Designing a minibinder for a Pseudomonadota formyltransferase family protein

Target sequence: MSKLRAILLMPPALGASAIKLAAEAGVALEAQIVNDLDALKKAHEKKSDLLLSFGTGVIVPPAILDLPGLLALNVHAASPAYPGRDPHHFAVYDGAKEYGATMHCMTARVDAGPIVDVELFEVPPHATPATLLESANLAGLVLVKRLFDGLRDGNTPTRLDSISWGTRKSTRRMFLEMCRVDSTMSLDEFNRRLRATGMPGYNNVYVELHGRRFYIEGQQ

Starting binder sequence: LEKEILEYMKKLENPGEKKFIKLMEELDDVRKKNKNSIIAEQAFEFFMRVIPYALVRLDKDKISYEDFRAEIKNAFKLAKKILKS

Predicted starting complex, target first:
């Protein structure tokens, strides 16, 4: 069995899980786990078959993405309806009934590349951003397992033409605006923001007065 | 940790609690049957992170007992789906 050379652009814990999933699938993986741009640049000096990104904010340079013979994939910890940053917070704010993880190509020519696989689950009533994120990461590992099962069998992922990204690409600025509350806001909207911005160990909701932010105490 | 949670749930004296305890035992049985699977281990660890967070919110009256059960039940449902893949 020939070795598959991979760059795993992800936090070390996710990278360790991906390596174990490849082993469980019977894929002979030669992997480098990297989690910053400098390490990515060094790792790509060796020719690779796979670049797999998961749980990272590193933007891959187009020059790497354009390398011939490279399969470049990202796992996004959200369903296709939630492209962008902090998607679990927006899903809770919307009252989404469905969430998941999305595997897609990374290409130099497309902001959110072609979708190749999706793992969806039902969102329970009163879901929190923390539990949606955790559930989406677990769904992402299922996608990684399916990726390696397919690669073992000689199957390269192909575009799912029937699935497209949602139109609202969320940003950090949009999340900070979700955290803002004021006296003109209805109680329902206040509670909606309070629920949607909650994370263990964080007080995210704030009031802005004269250019200063005053954060809630005891949000969680 | 899981034994402590099960003992706490038994003290609540709620008919829905018995169903939750049974779901906890079912997940633990699945984990034990799949002890060499990284997916099974990750699914169980996910579940064990969800419970303490939900219990804190229940104890602070941030969610109802029915909502607590729904969160745990759905986490269990996801874990079982993943173990079958």
């Amino acid at each position: 069995m020939s070795k598959l050379r991979a760059i795993l652009l992800m936090p070390p814990a996710l990278g360790a899980s991906a390596i174990k999933l490849a082993a469980e699938a019977g894929v002979a993986l030669e992997a480098q786990i990297v989690n910053d741009l400098d390490a990515l640049k060094k790792a790509h000096e060796k020719k690779s078959d796979l670049l797999l990104s998961f749980g990272t904010g590193v933007i891959v340079p187009p020059a790497i993405l354009d390398l011939p013979g490279l399969l470049a994939l990202n796992v996004h910890a959200a369903s296709p309806a939630y492209p962008g940053r902090d998607p679990h917070h927006f899903a809770v704010y919307d009252g989404a009934k469905e969430y998941g993880a999305t595997m897609h190509c990374m290409t130099a020519r497309v902001d959110a590349g072609p979708i190749v696989d999706v793992e969806l689950f039902e969102v329970p009533p009163h879901a929190t951003p923390a539990t949606l994120l955790e559930s989406a990461n677990l769904a992402g590992l299922v996608l990684v397992k399916r990726l390696f099962d397919g690669l073992r069998d000689g199957n390269t992922p192909t575009r799912l033409d029937s699935i497209s990204w949602g139109t609202r690409k969320s940003t950090r600025r949009m999340f900070l605006e979700m955290c803002r509350v004021d006296s003109t806001m209805s109680l329902d909207e206040f509670n909606r923001r309070l629920r949607a911005t909650g994370m263990p160990g964080y007080n995210n909701v704030y009031v802005e007065l004269h250019g200063r932010r005053f954060y809630i105490e005891g949000q969680q | 940790l899981e034994k402590e949670i099960l003992e706490y749930m038994k003290k609540l004296e709620n008919p829905g609690e018995k169903k939750f305890i049974k779901l906890m035992e079912e997940l633990d049985d699945v984990r034990k049957k799949n002890k060499n699977s990284i997916i099974a281990e990750q699914a169980f660890e996910f579940f064990m992170r969800v419970i303490p967070y939900a219990l804190v919110r229940l104890d602070k009256d941030k969610i109802s007992y029915e909502d607590f059960r729904a969160e745990i039940k759905n986490a269990f449902k996801l874990a079982k789906k993943i173990l079958k893949s």

All the structures and binding outcomes here come from computation, and none has been measured.

Trial 1. The binder takes four mutations: S to P at position 37, F to A at 46, R to H at 49 and D to E at 67. S37 grazes the target's E24, F46 rests on E134, S135 and L138, R49 forms a salt bridge with E134, and D67 hydrogen-bonds to H126. In the model, does this tighten or loosen the complex? Result: It loosens it, and the starting design remains the incumbent. No reliable binding pose emerges. Losing the large aromatic ring is a plausible cause, though the mutations cannot be separated.

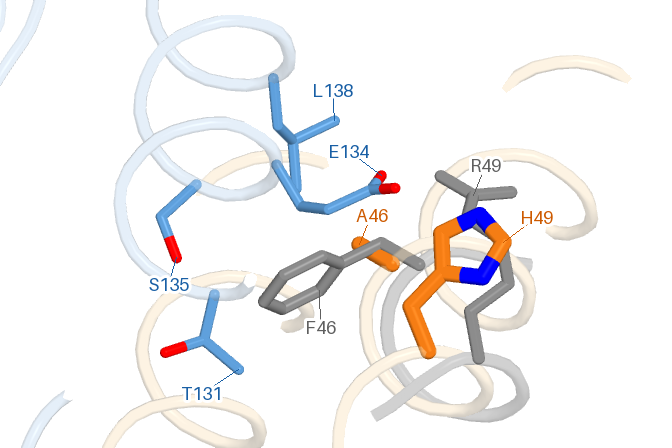
F46A and R49H overlaid on the incumbent's pose near target E134, S135 and L138, with old side chains gray, new ones orange and target residues blue. Only one of the repeated predictions is pictured each time, with dashes for its possible hydrogen bonds; the text goes by what most predictions agree on, which may be fewer bonds.

Trial 2. On the binder's fourth helix, L78 lies against target F121, S135 and L138, and I82 against L138 and V142. Should we prioritize L to D at position 78 with I to P at 82? Result: No, predicted binding falls, and the model cannot place the variant confidently. Aspartate probably pays for bringing a charge into a greasy patch, and proline may distort the helix.

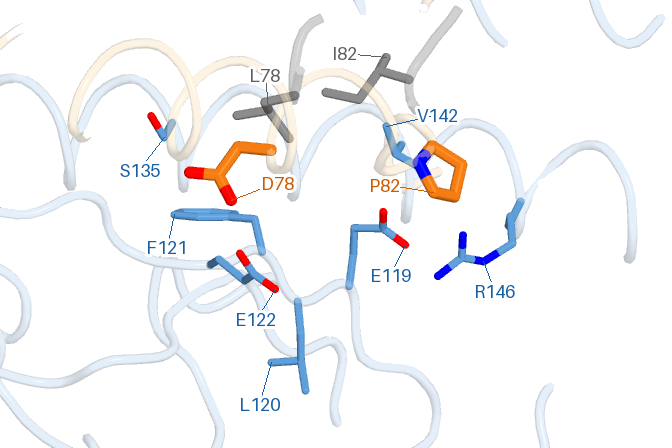
L78D and I82P overlaid on the incumbent's pose, near target F121, S135 and V142.

Trial 3. Binder D67 hydrogen-bonds to target H126, and N74 sits against P124, both in a target loop. What affinity change is expected from D to E at position 67 with N to K at 74? Result: A decrease, with no dependable pose. A charged lysine may be a poor neighbor for the proline ring, but the glutamate could also be responsible.

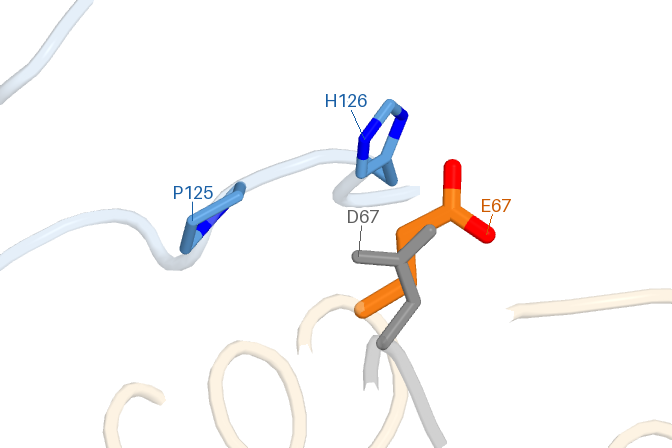
D67E overlaid on the incumbent's pose, beside target P125 and H126.

Trial 4. Next come S to T at position 37, Y to L at 53 and E to K at 71. Binder S37 brushes target E24, Y53 lies on T128 and T131 and hydrogen-bonds to Q220, and E71 skims P125 and H126. How does the variant bind compared with the incumbent? Result: More weakly, by prediction. It has no settled pose, so contacts cannot show whether the lost tyrosine, the charge reversal or the threonine matters.

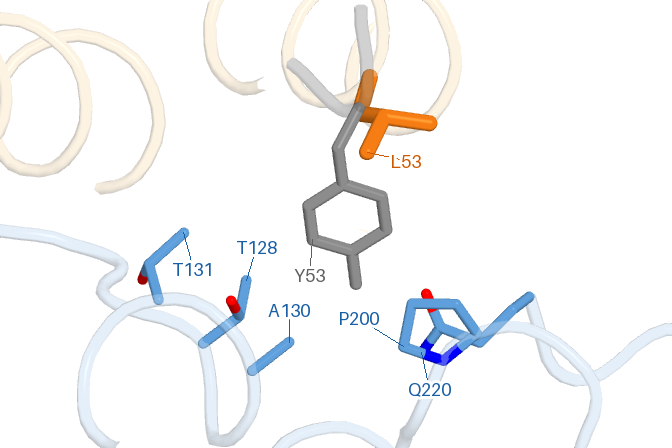
Y53L overlaid on the incumbent's pose, near target T128, T131 and Q220.

Trial 5. Binder Q42, on the third helix, touches target L141, while K81 forms a salt bridge with E119 and a hydrogen bond to the L120 backbone. Do Q to E at position 42 and K to R at 81 weaken or strengthen the grip? Result: Neither, the predicted grip is essentially unchanged, and the incumbent stays. E42 keeps L141 and adds a hydrogen bond to S17. R81 repeats the lysine's interactions, suggesting that either positive side chain serves.

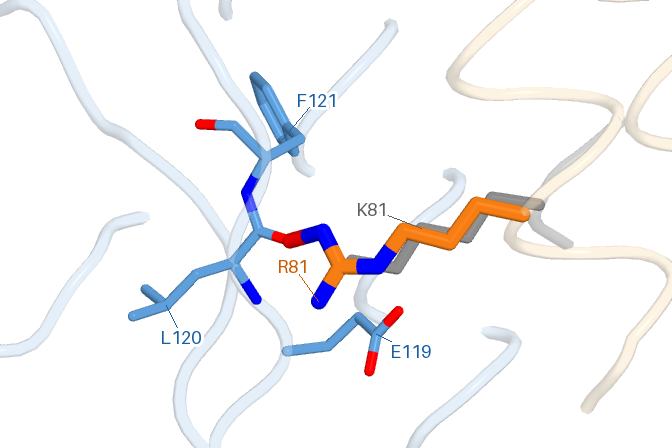
K81R beside target E119, L120 and F121.

Trial 6. Binder I38, on the third helix, nestles against target K20, L21 and E24, with a backbone hydrogen bond to E24. Would I to L at position 38 strengthen the grip? Result: Yes, predicted binding improves greatly, and this becomes the incumbent. L38 keeps the hydrogen bond and now packs against S17, K20 and L21. Leucine branches farther from the backbone than isoleucine, which probably fits this target helix better and also favors the binder's own helix.

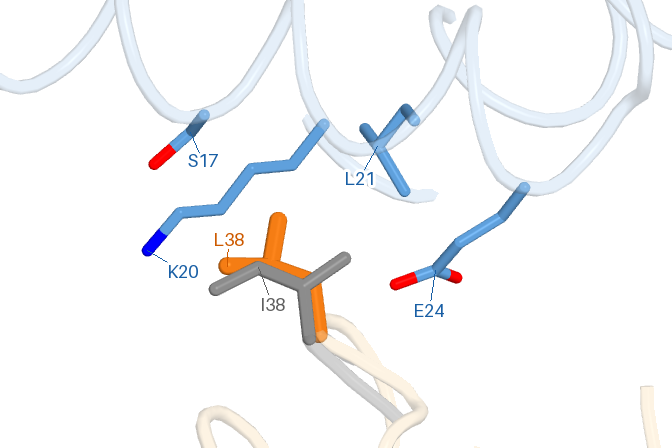
I38L among target S17, K20, L21 and E24.

Trial 7. Binder F46 covers target E134, S135 and L138, D67 touches H126, and N74 touches P124. In the model, do F to V at position 46, D to Q at 67 and N to I at 74 tighten or loosen the complex? Result: They loosen it sharply, leaving no trustworthy pose. Suspicion falls on position 46, since a short valine is unlikely to cover the surface that phenylalanine does.

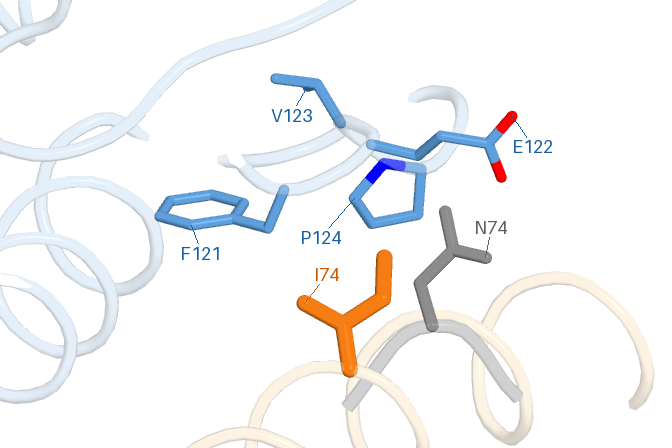
N74I near target F121, E122, V123 and P124.

Trial 8. Binder L38 meets target S17, K20 and L21, F46 meets E134, S135 and L138, and N74 meets P124. Should we prioritize L to I at position 38, F to V at 46 and N to I at 74? Result: No, predicted binding falls steeply, and the pose is again uncertain. Restoring isoleucine undoes the gain of trial 6, and shrinking F46 may add to the damage.

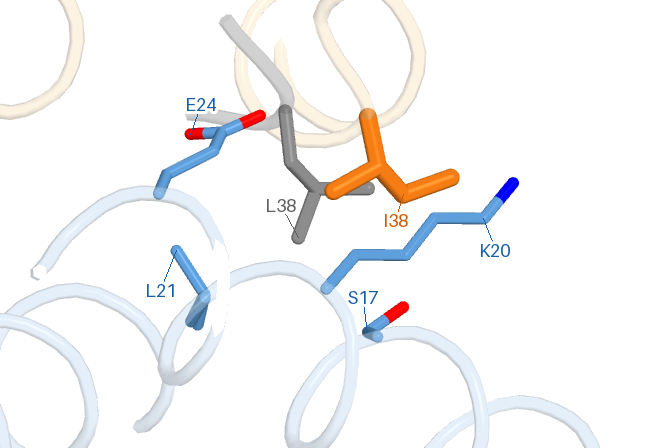
L38I near target S17, K20, L21 and E24.

Trial 9. The mutations are I to L at position 39, R to Q at 57, N to I at 74 and L to N at 78. Binder I39 contacts target L21, L141, V142 and K145, R57 contacts T128, N74 contacts P124, and L78 contacts F121, S135 and L138. What affinity change is expected? Result: An increase, and all four enter the incumbent. L39 keeps the same partners, Q57 loses steady contact, I74 spans E122 and P124, and N78 hydrogen-bonds to the E122 backbone. Binder I63, A70 and E71 gain packing on the target's P124 to H126 loop, while F46 loses S135 and Y53 loses T128. A closer fit along that loop may explain the gain, though no single mutation can claim it. N74I is evidently acceptable here, which points further toward F46V in trials 7 and 8.

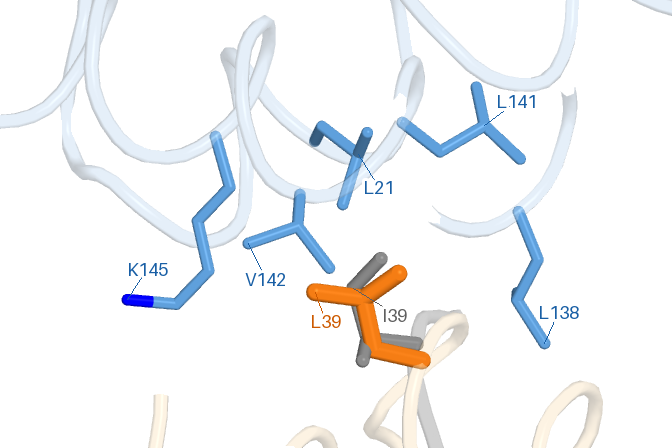
I39L among target L21, L138, L141, V142 and K145.

Trial 10. Binder loop residues N36 and S37 lightly touch target E24, N36 also reaching K20, and E71 lies along P124 to H126, hydrogen-bonding to the H126 backbone. With N to Y at position 36, S to N at 37 and E to H at 71, how does binding compare? Result: It is predicted to be about the same, so none is kept. Y36 and N37 stay peripheral, H71 bonds to the P125 backbone instead, and F46 regains S135. Trading one backbone partner for another may roughly cancel out.

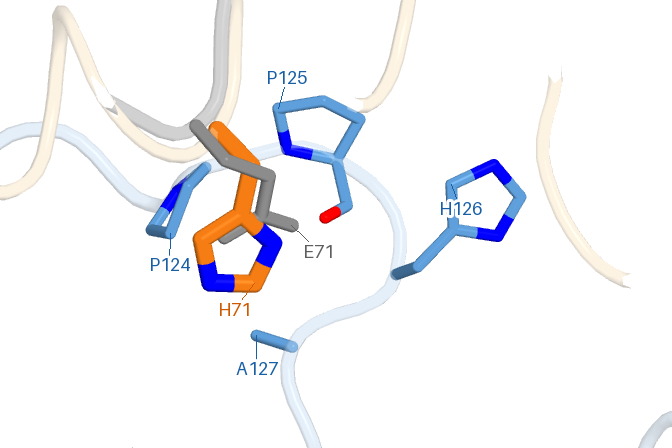
E71H beside target P124, P125 and H126.

Trial 11. Binder K22, on the second helix, and P52, on the third, have no lasting target contact, and N36 grazes target K20 and E24. Do K to S at position 22, N to D at 36 and P to L at 52 weaken or strengthen the grip? Result: They strengthen the predicted grip and join the incumbent. D36 makes a backbone hydrogen bond with K20 and F46 recovers S135, while S22 and L52 stay off the target. Removing a mid-helix proline may steady the helix carrying F46, though that effect is not isolated.

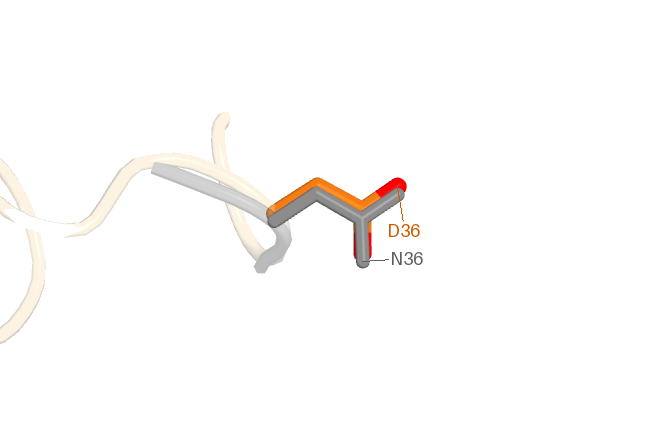
N36D, with no target residue near enough to be drawn.

Trial 12. Binder E71 runs along target P124 to H126 and bonds to the H126 backbone, and the terminal S85 just reaches V142 and K145. Would E to D at position 71 with S to L at 85 strengthen the grip? Result: Yes, predicted binding improves, and both are carried forward. D71 keeps the backbone bond and also hydrogen-bonds to the H126 side chain, as D67 stops doing so. I74 picks up P125, A70 loses it, and L85 makes no steady contact. The shorter acid may suit the histidine better, although leucine could contribute indirectly.

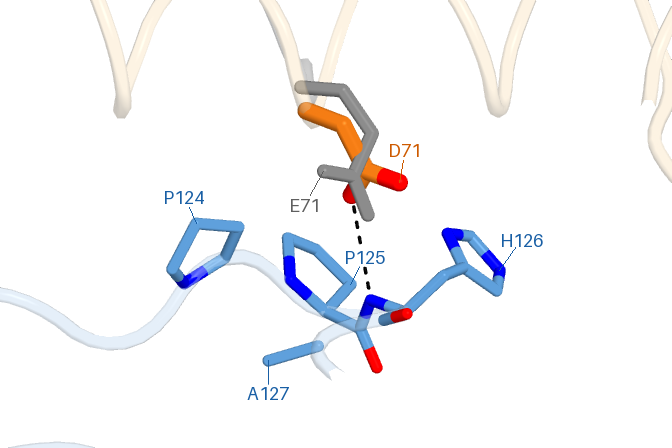
E71D beside target P124, P125 and H126.

Trial 13. Binder L39 sits among target L21, L141, V142 and K145, D71 holds H126, and I74 covers E122, P124 and P125. In the model, do L to K at position 39, D to E at 71 and I to A at 74 tighten or loosen the complex? Result: They loosen it greatly, and no convincing pose remains. Lysine would bring a positive charge into a hydrophobic patch beside K145, and alanine would uncover the prolines. Both seem likelier causes than glutamate, which earlier incumbents carried.

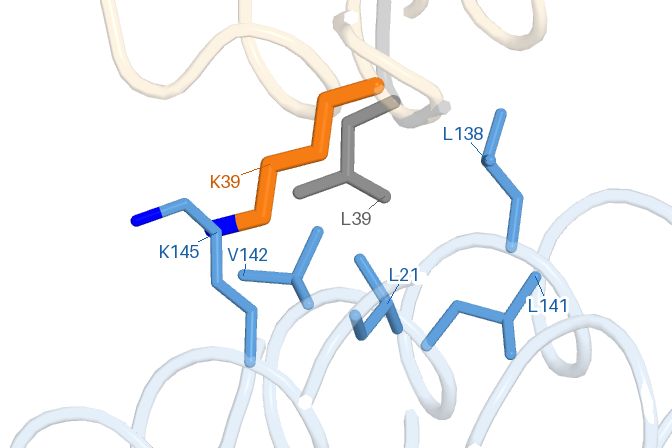
L39K overlaid on the incumbent's pose, among target L21, L141, V142 and K145.

Trial 14. Binder Q42 now only brushes target L138. Should we prioritize Q to E at position 42 by itself? Result: There is no particular reason to, as predicted binding is about level, and Q42 stays. E42 makes the same glancing contact, so the added charge seems to find no partner.

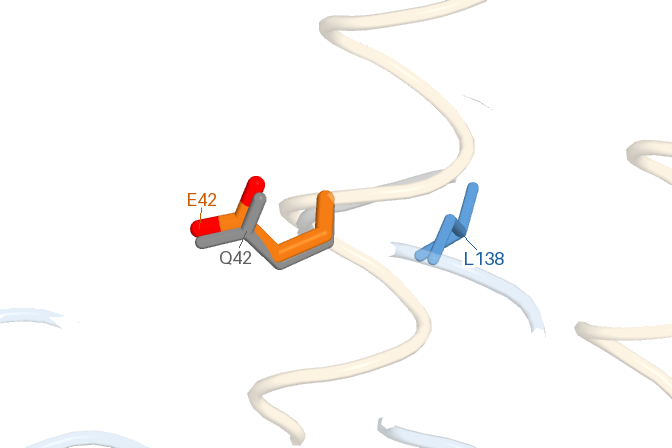
Q42E near target L138.

Trial 15. Binder R49 forms a salt bridge with target E134. What affinity change is expected from R to K at position 49? Result: None to speak of, and the incumbent keeps arginine. K49 only grazes E134, suggesting that the bridge adds little, or that a nearby positive charge is enough.

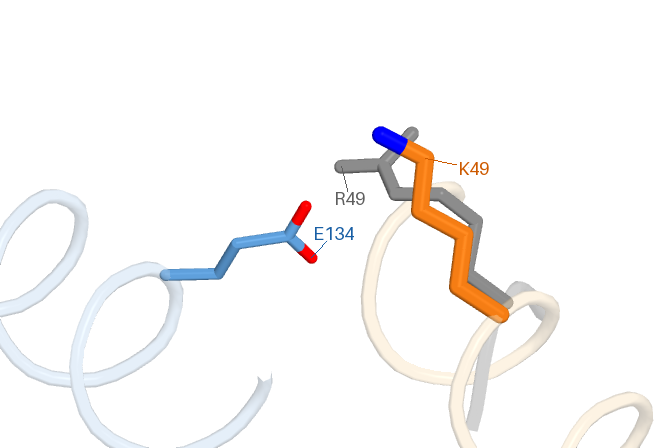
R49K near target E134.

Trial 16. Binder Y53 rests on target T128, and D67 on H126. With Y to S at position 53 and D to Q at 67, how does binding compare? Result: The modelled variant binds much as the incumbent does, and is not adopted. S53 skims T128 and T131, and Q67 still meets H126. Elsewhere, Q57 bonds to the H126 backbone and L85 reaches V142, while I74 loses P125 and N78 loses F121. These shifts may offset one another, and neither original side chain looks essential here.

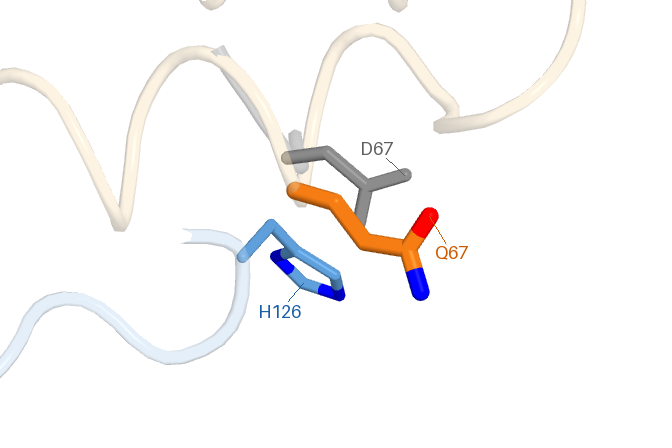
D67Q beside target H126.

Trial 17. Binder I82 lies against target L138 and V142. Does I to V at position 82 weaken or strengthen the grip? Result: Neither, the predicted grip barely moves, and I82 stays. Valine reaches the same residues, so a slightly smaller hydrophobic side chain appears sufficient.

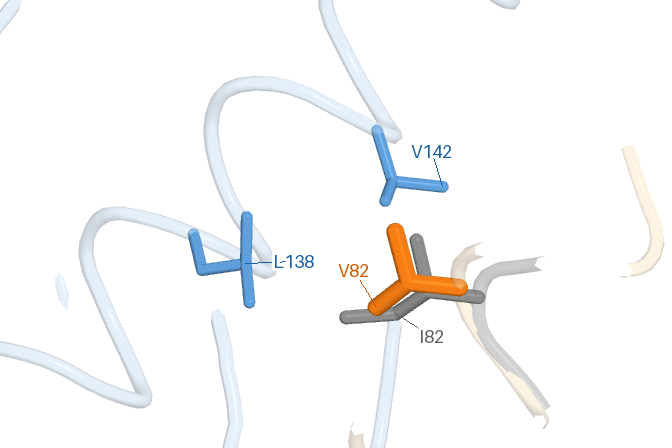
I82V against target L138 and V142.

The best design is the incumbent from trial 12, predicted to bind far better than the start, with a confidently modelled interface. It carries K22S, N36D, I38L, I39L, P52L, R57Q, E71D, N74I, L78N and S85L.

Final binder sequence: LEKEILEYMKKLENPGEKKFISLMEELDDVRKKNKDSLLAEQAFEFFMRVILYALVQLDKDKISYEDFRADIKIAFKNAKKILKL

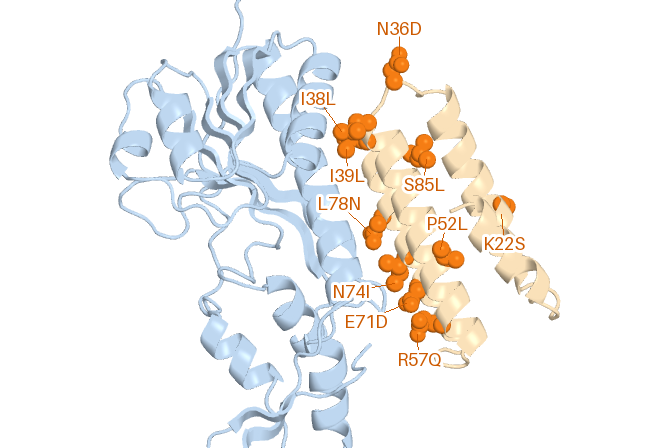
The final complex, with the target pale blue, the binder pale orange and side chains that differ from the start as orange spheres.

Against this target's helices, the predictions favor hydrophobic side chains. The clearest preference is leucine over isoleucine at binder position 38, against target S17, K20 and L21. Alongside it are leucine at 39 for L21, L141 and V142, phenylalanine at 46 across E134, S135 and L138, and isoleucine or valine at 82.

Along the target's strand and loop, the predictions favor a mix, though the support comes from combined mutations: aspartate at binder position 71 for H126, isoleucine at 74 over the prolines, and asparagine at 78 for the E122 backbone. Binder K77 and K81 pair with target E122 and E119, and arginine also fits at 81. Positions 42, 49, 53 and 67 tolerate some substitution.

The predictions lean against shrinking F46, putting lysine at 39, lysine or alanine at 74 or aspartate at 78, and placing proline at 82, although each was tried only alongside other mutations.